Nanobody design against a DUF5615 domain-containing protein from Bacteroidota

Target sequence: MKILLDENLPKQLKIDFGTDYYVKTVRDMDWLGKKNGELLGLIVFNGFDYFITIDKNLRHQQNLDRIELKIFLLLAVNNRRESLQVLVDKIKNKIKEGNLQKINEIS

Starting nanobody, numbered sequentially like the target: QVQLVESGGGLVQAGGSLRLSCAASGSIRGIERMGWYRQAPGKQRELVAAILDDGSTGYADSVKGRFTISRDNAKNTVYLQMNSLKPGDTAVYYCNLLMSTKIYQKSYWGQGTQVTVSS

The two are predicted to dock like this:
């Protein structure tokens, strides 16, 4: 399973996902500065299954229904690893359950 | 093909220290991270510490402040300095190396080294 982390997330979350997931950041892929539809197109074209973000504005992106991508929107007090790492286990559990919406809010 | 060789395990009294080493050899390219996991009898393997390619680190809560991970890039070697050891640190410690590119990812594991902490 392939996971892309949005650019403002701490890269140490790769550690928290463990060894069972392929995890890359927007920076790892050289996709910094790409926004909205271009980024989503790159994510899907490169075979990523999940996109992890704190950007609540993504809920208003119009082309989400046309693509095979599941998004996790993290609802935390900030984007520091300490605040976000507790949510990683919740993401893993949601993936195992298999009852995913297009956008899945995690808090 | 990559081989990992762990060393530095052993028996130590509580409060003592050990330094683990893990040397990687073979066709090494694109190391994303190296780290240490441990497994005690009857328990699942758990993260101890990992160090990413940029030097940033992550630690399990149970070892923060006592263990320090470091890396020698020239030798493809990772170290775990374990101080203030407790009986609860008793486990087999496994080295892990993750090679990753934009198109693939491969994880390698060492055979493990026993750490036993006596009270």
């Amino acid at each position: 399973m392939k996971i892309l982390l949005d650019e403002n997330l701490p890269k140490q979350l790769k550690i928290d996902f463990g060894t069972d997931y392929y995890v890359k950041t927007v920076r790892d892929m050289d996709w910094l500065g790409k926004k909205n539809g271009e980024l989503l197109g790159l994510i899907v074209f490169n075979g990523f299954d999940y996109f992890i973000t704190i950007d609540k504005n993504l809920r208003h992106q119009q082309n989400l229904d046309r693509i095979e991508l599941k998004i996790f929107l993290l609802l935390a007090v900030n984007n520091r690893r300490e605040s976000l790492q507790v949510l990683v286990d919740k993401i893993k559990n949601k993936i195992k359950e298999g009852n995913l919406q297009k956008i899945n809010e995690i808090s | 093909q990559v081989q990992l060789v762990e060393s530095g395990g052993g028996l130590v009294q509580a409060g003592g220290s050990l330094r683990l080493s893990c040397a990687a050899s073979g066709s090494i390219r694109g190391i994303e991270r190296m780290g240490w996991y441990r497994q005690a009898p009857g328990k699942q393997r758990e993260l101890v510490a990992a160090i990413l390619d940029d030097g940033s680190t992550g630690y399990a809560d149970s070892v923060k402040g006592r263990f320090t991970i470091s890396r020698d890039n020239a030798k493809n070697t990772v170290y775990l300095q374990m101080n203030s050891l407790k009986p609860g640190d008793t486990a087999v410690y496994y080295c892990n190396l993750l090679m990753s590119t934009k198109i693939y990812q491969k994880s390698y594991w060492g055979q493990g080294t026993q750490v036993t902490v006596s009270s």

All structures and binding effects here are computed, not measured.

1. Predicted binding with R33G, N96D and T101A worsens sharply. In the parent sequence, Arg33 hydrogen-bonds to the backbone of target Gly18, Asn96 grazes target Thr19, and the Thr101 backbone bonds to target Tyr22 and Lys24. The variant cannot be placed reliably, so the damaging substitution is unclear.

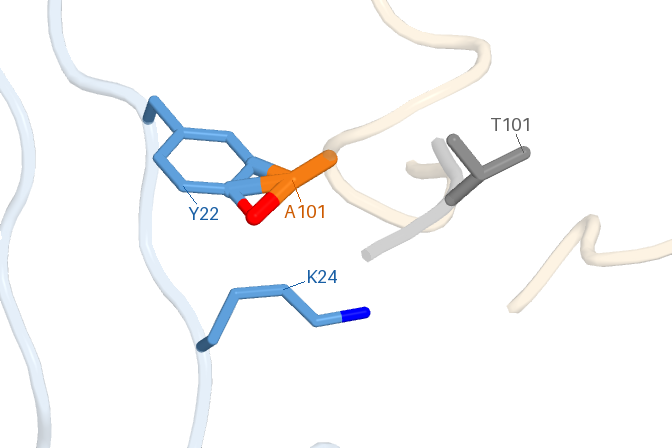
T101A near target Tyr22 and Lys24, with the old side chain gray, the new one orange and target residues blue. Throughout, dashed lines are the polar contacts of just the one model drawn; the discussion ignores those that don't recur across predictions.

2. Note on E32D, L52Y and T57L: predicted binding goes far down. Parent Glu32 forms salt bridges with target Lys14 and Lys24, Leu52 lies against target Lys11, Gln12 and Ile15, and Thr57 is peripheral. Aspartate may fall short and tyrosine may crowd the site, but no dependable pose emerges to confirm either.

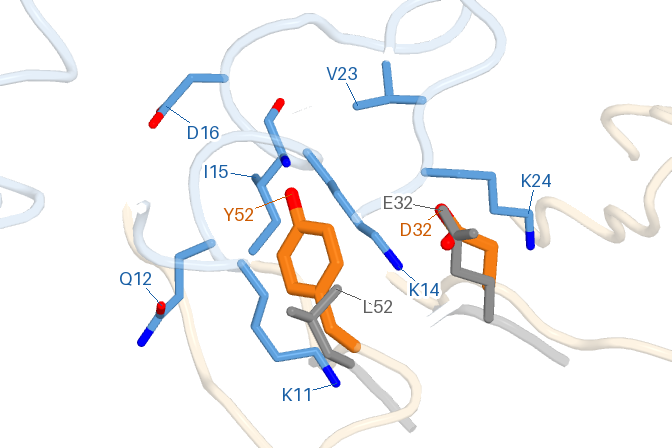
L52Y and E32D, laid onto the parent pose, near target Lys11, Gln12, Lys14, Ile15 and Lys24.

3. As a result of D54Q, S56Y and Y59Q, predicted affinity decreases. Neutral Gln54 gives up the salt bridge to target Lys11, a plausible cost. Tyr56 covers target Lys11 and Gln12, where serine met only Gln12, while Leu52 loses Gln12. Position 59 stays marginal.

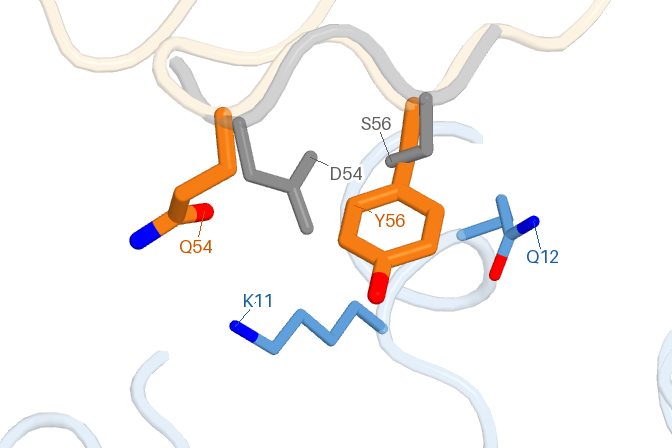
S56Y and D54Q near target Lys11 and Gln12.

4. Predicted binding with A50I, S56Y and K102I worsens. Ile102 keeps the backbone bond to target Tyr22 and the contact with Met29, but cannot pair with Asp30 as lysine does. Ile50 and Tyr56 keep their predecessors' partners. Binder Ser107 gains target Thr19, but Glu32, Leu47 and Leu52 lose target Lys24, Ile15 and Lys11, respectively.

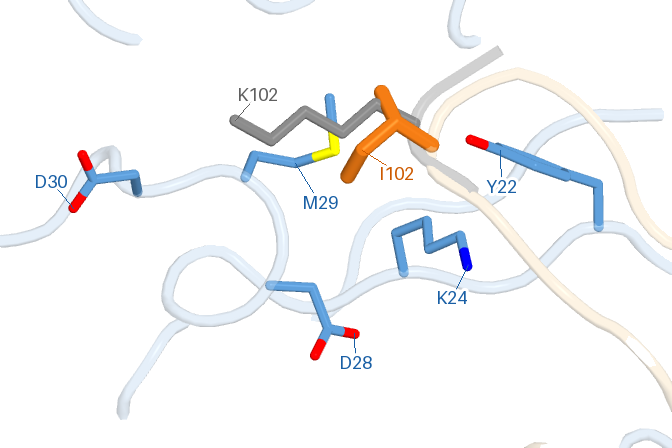
K102I near target Tyr22, Met29 and Asp30.

5. Note on E32M and Q105V: predicted binding drops steeply, and the pose is uncertain. Methionine lacks the charge that pairs Glu32 with target Lys14 and Lys24. Valine lacks the amide of Gln105, which bonds to the backbone of target Tyr21 and rests against Tyr22. Either loss could matter.

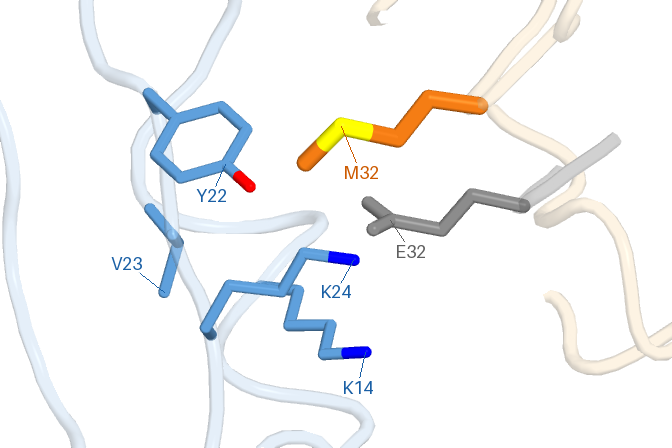
E32M near target Lys14 and Lys24.

6. As a result of L52N and T57E, predicted affinity decreases. Asn52 retains target Ile15 but loses Lys11 and Gln12, suggesting that leucine's nonpolar surface fits better. Glu57 remains peripheral, and the binder's Thr101 loses its backbone bond to target Lys24.

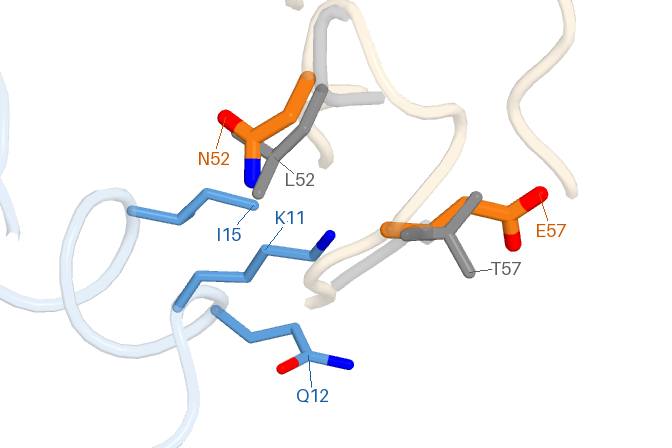
L52N and T57E near target Lys11, Gln12 and Ile15.

7. Predicted binding with A50I and G58Y worsens. Where glycine hardly reaches the target, Tyr58 bonds to Gln12 and lies against Ile15 and Arg81. Ile50 still meets target Ile15, but binder Glu32, Leu47 and Leu52 lose the same contacts as in variant 4. The shared A50I may be shifting the fit.

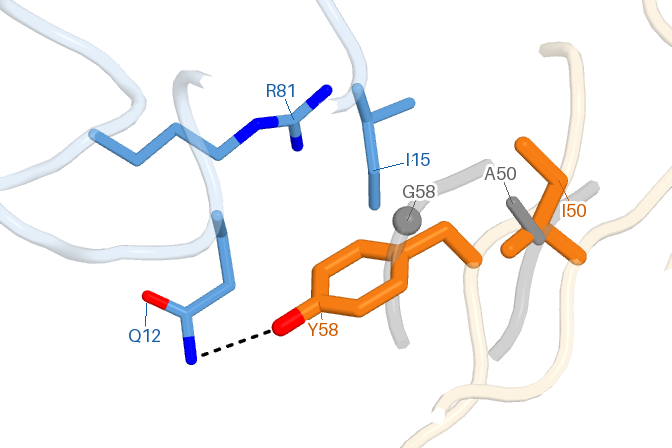
G58Y and A50I near target Gln12, Ile15 and Arg81.

8. Note on A50M, D53G and S100L: predicted binding goes far down. The substitutions add bulk beside target Ile15, remove Asp53's salt bridge to target Lys11, and remove the Ser100 hydroxyl beside its hydrogen-bond partner, target Lys24. No trustworthy pose shows which matters most.

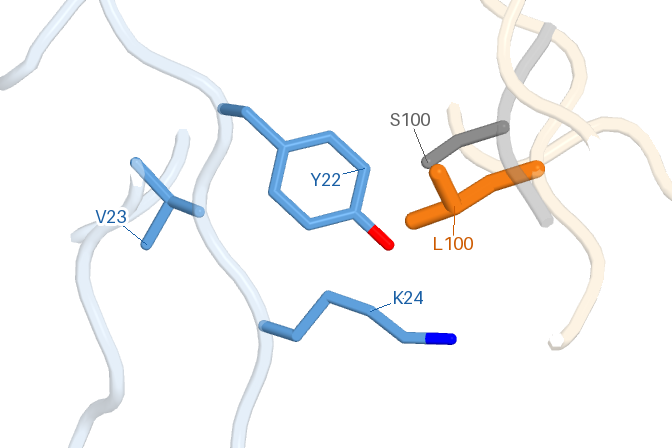
S100L near target Tyr22, Val23 and Lys24.

9. As a result of S56D and Q105K, predicted affinity decreases greatly. Asp56 adds a hydrogen bond to target Gln12, and Lys105 bonds to the backbone of target Thr19 as well as Tyr21. These gains do not explain the outcome, though the cost of partly burying new charges might. The starting design remains the parent sequence.

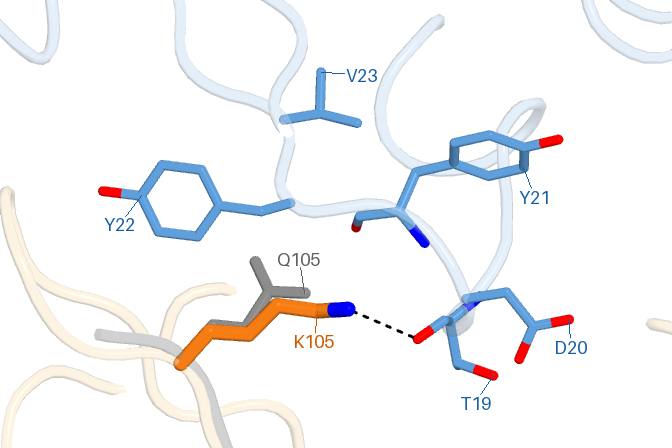
Q105K near target Thr19, Tyr21 and Tyr22.

10. Predicted binding with R33M, S56Y and I103T improves. Met33 trades the backbone bond to target Gly18 for nonpolar contact with Ile15. Tyr56 reaches beyond target Gln12 to Ile15 and Arg81, hydrogen-bonding to the arginine, while position 103 stays marginal. Better coverage of Ile15 may outweigh lost Leu47 and Leu52 contacts and binder Glu32's approach to like-charged target Asp28. S56Y also appears in variants 3 and 4, so its value may depend on context. All three substitutions carry forward.

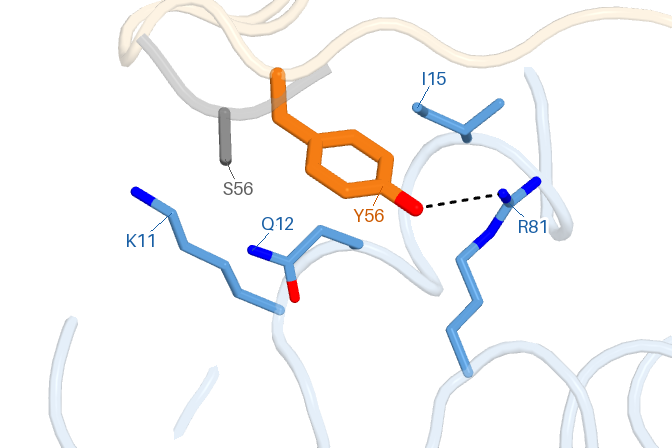
S56Y near target Gln12, Ile15 and Arg81.

11. Note on L98R and T103H: predicted binding goes up. Unlike leucine, Arg98 bonds to the backbone of target Gly18, restoring a link that Arg33 supplies in the starting design. His103 only brushes target Tyr22, Met29 and Asn46. Binder residues 101 and 102 lose their backbone bonds to Tyr22, while Tyr104, Gln105 and Asp54 gain bonds to target Lys24, Val23 and Gln12, respectively. This CDR3 rearrangement may contribute, and the variant becomes the parent sequence.

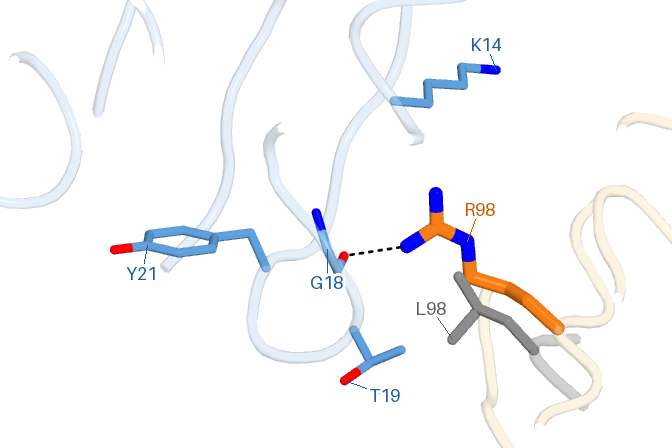
L98R near target Gly18 and Thr19.

12. As a result of R98N and T101S, predicted affinity decreases. The shorter Asn98 loses the bond to target Gly18 and finds no lasting partner. Ser101 preserves the backbone bond to target Lys24, making lost reach at position 98 the likelier cause.

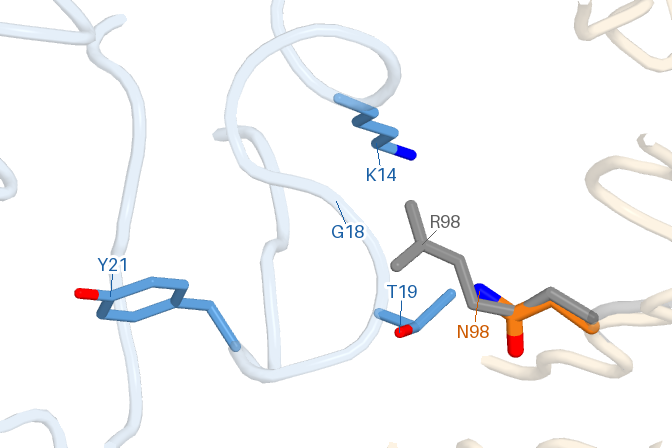
R98N near target Gly18 and Thr19.

13. Predicted binding with Y56F, S100L and S107L worsens sharply, leaving no credible pose. Phenylalanine lacks the hydroxyl available to bond with target Arg81, and leucines replace small polar residues beside target Lys24 and Thr19. S100L also features in variant 8, casting suspicion on it without isolating it.

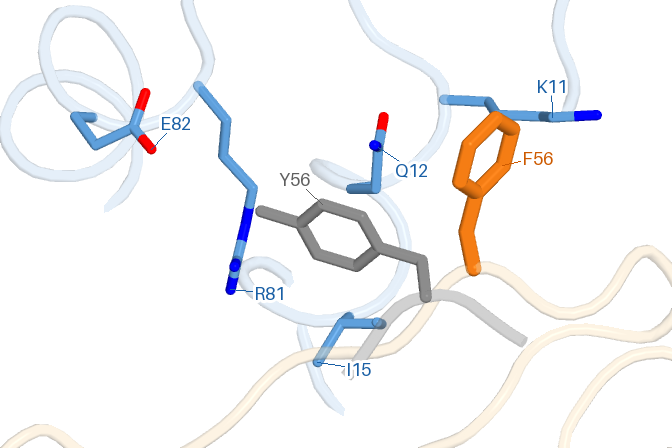
Y56F near target Gln12, Ile15 and Arg81.

14. Note on G58S, S100A and S107N: predicted binding goes up. Ser58 turns glycine's glancing contacts into packing against target Ile15 and a hydrogen bond to Arg81. Asn107 settles against target Thr19, and binder Met33 gains target Lys14. Ala100 gives up the bond to target Lys24, so size may matter more than polarity there. Binder Ala50 loosens from Ile15, and Asp54 loses its Lys11 packing and Gln12 bond. This variant becomes the parent sequence.

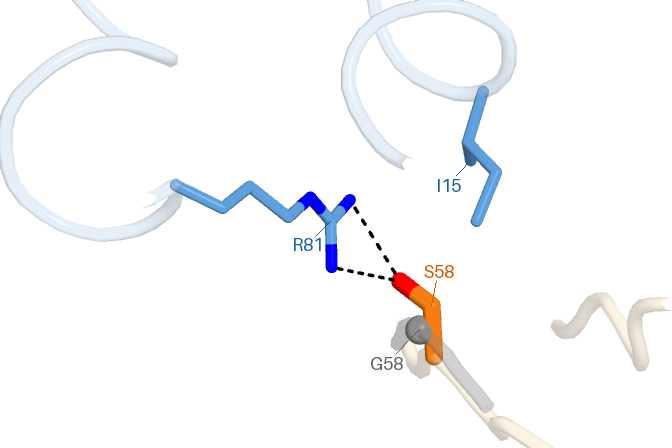
G58S near target Ile15 and Arg81.

15. As a result of M33Q and R98E, predicted affinity decreases greatly. Both new residues engage target Lys14, Gln33 by a hydrogen bond and Glu98 by a salt bridge. These apparently cannot replace methionine's cover of target Ile15 and arginine's bond to Gly18. Binder Tyr37 and Lys102 also lose packing against target Thr19 and Asp30, respectively.

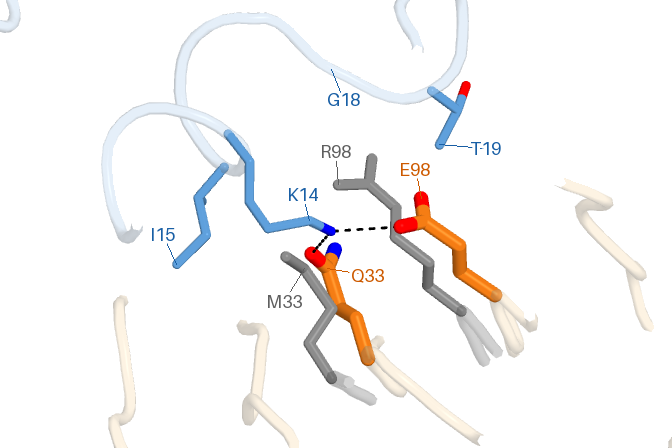
M33Q and R98E near target Lys14, Ile15 and Gly18.

16. Predicted binding with A50V, A100K and T101Q worsens. Val50 presses closer to target Ile15, but binder Met33 loses Ile15 and Lys14, and Leu52 loses Gln12, possibly through crowding. Lys100 finds no stable partner and brings positive charge to a position near target Lys24. Gln101 keeps the backbone bond to Lys24, and binder Lys102 regains one to target Tyr22.

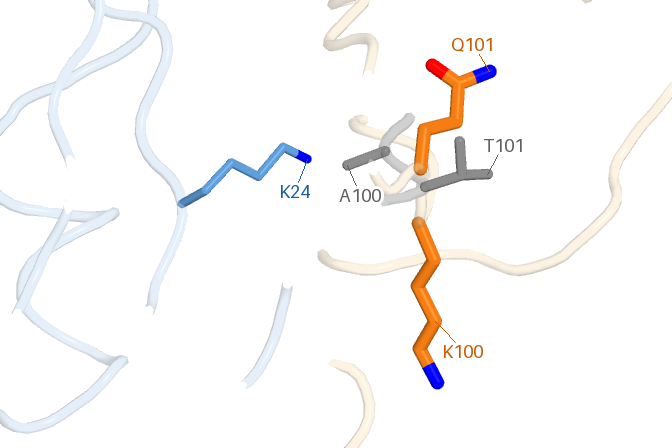
T101Q and A100K near target Lys24.

Variant 14 is the best overall, with a confidently modelled interface and far better predicted binding than the start. It carries R33M, S56Y, G58S, L98R, S100A, I103H and S107N.

Final sequence: QVQLVESGGGLVQAGGSLRLSCAASGSIRGIEMMGWYRQAPGKQRELVAAILDDGYTSYADSVKGRFTISRDNAKNTVYLQMNSLKPGDTAVYYCNLRMATKHYQKNYWGQGTQVTVSS

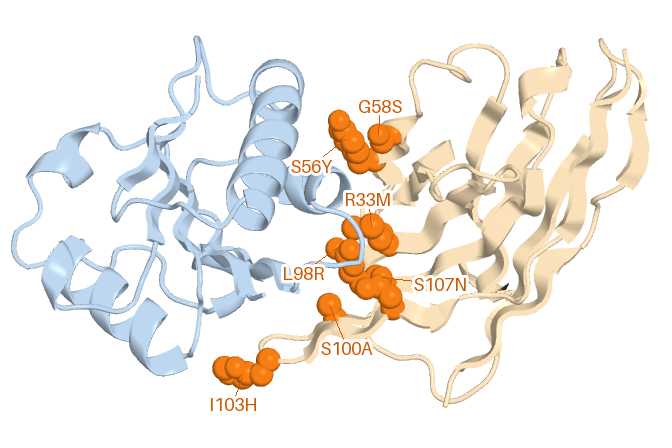
The final complex, with the target pale blue, the binder pale orange and side chains that differ from the start as orange spheres.

The predictions favor a binder that surrounds target Ile15 with Met33, Leu52, Tyr56 and Ser58, the last two also hydrogen-bonding to target Arg81. Around this patch they favor complementary charges: binder Glu32 for target Lys14, Asp53 and Asp54 for Lys11, and Lys102 for Asp30. In CDR3, a long hydrogen-bond donor at 98 reaches the target's Gly18 backbone, while Thr101, His103, Tyr104 and Gln105 bond along target Tyr21 to Lys24. Binder Tyr37, Asn107 and Trp109 cover target Thr19.

The predictions disfavor variants that enlarge position 50, place a long side chain at 100, shorten or reverse the charge of Arg98, or remove the charges at 32, 53, 54 or 102. Extra polar contacts alone do not ensure better predicted binding. Since every variant combines substitutions, each preference for a single position remains an inference.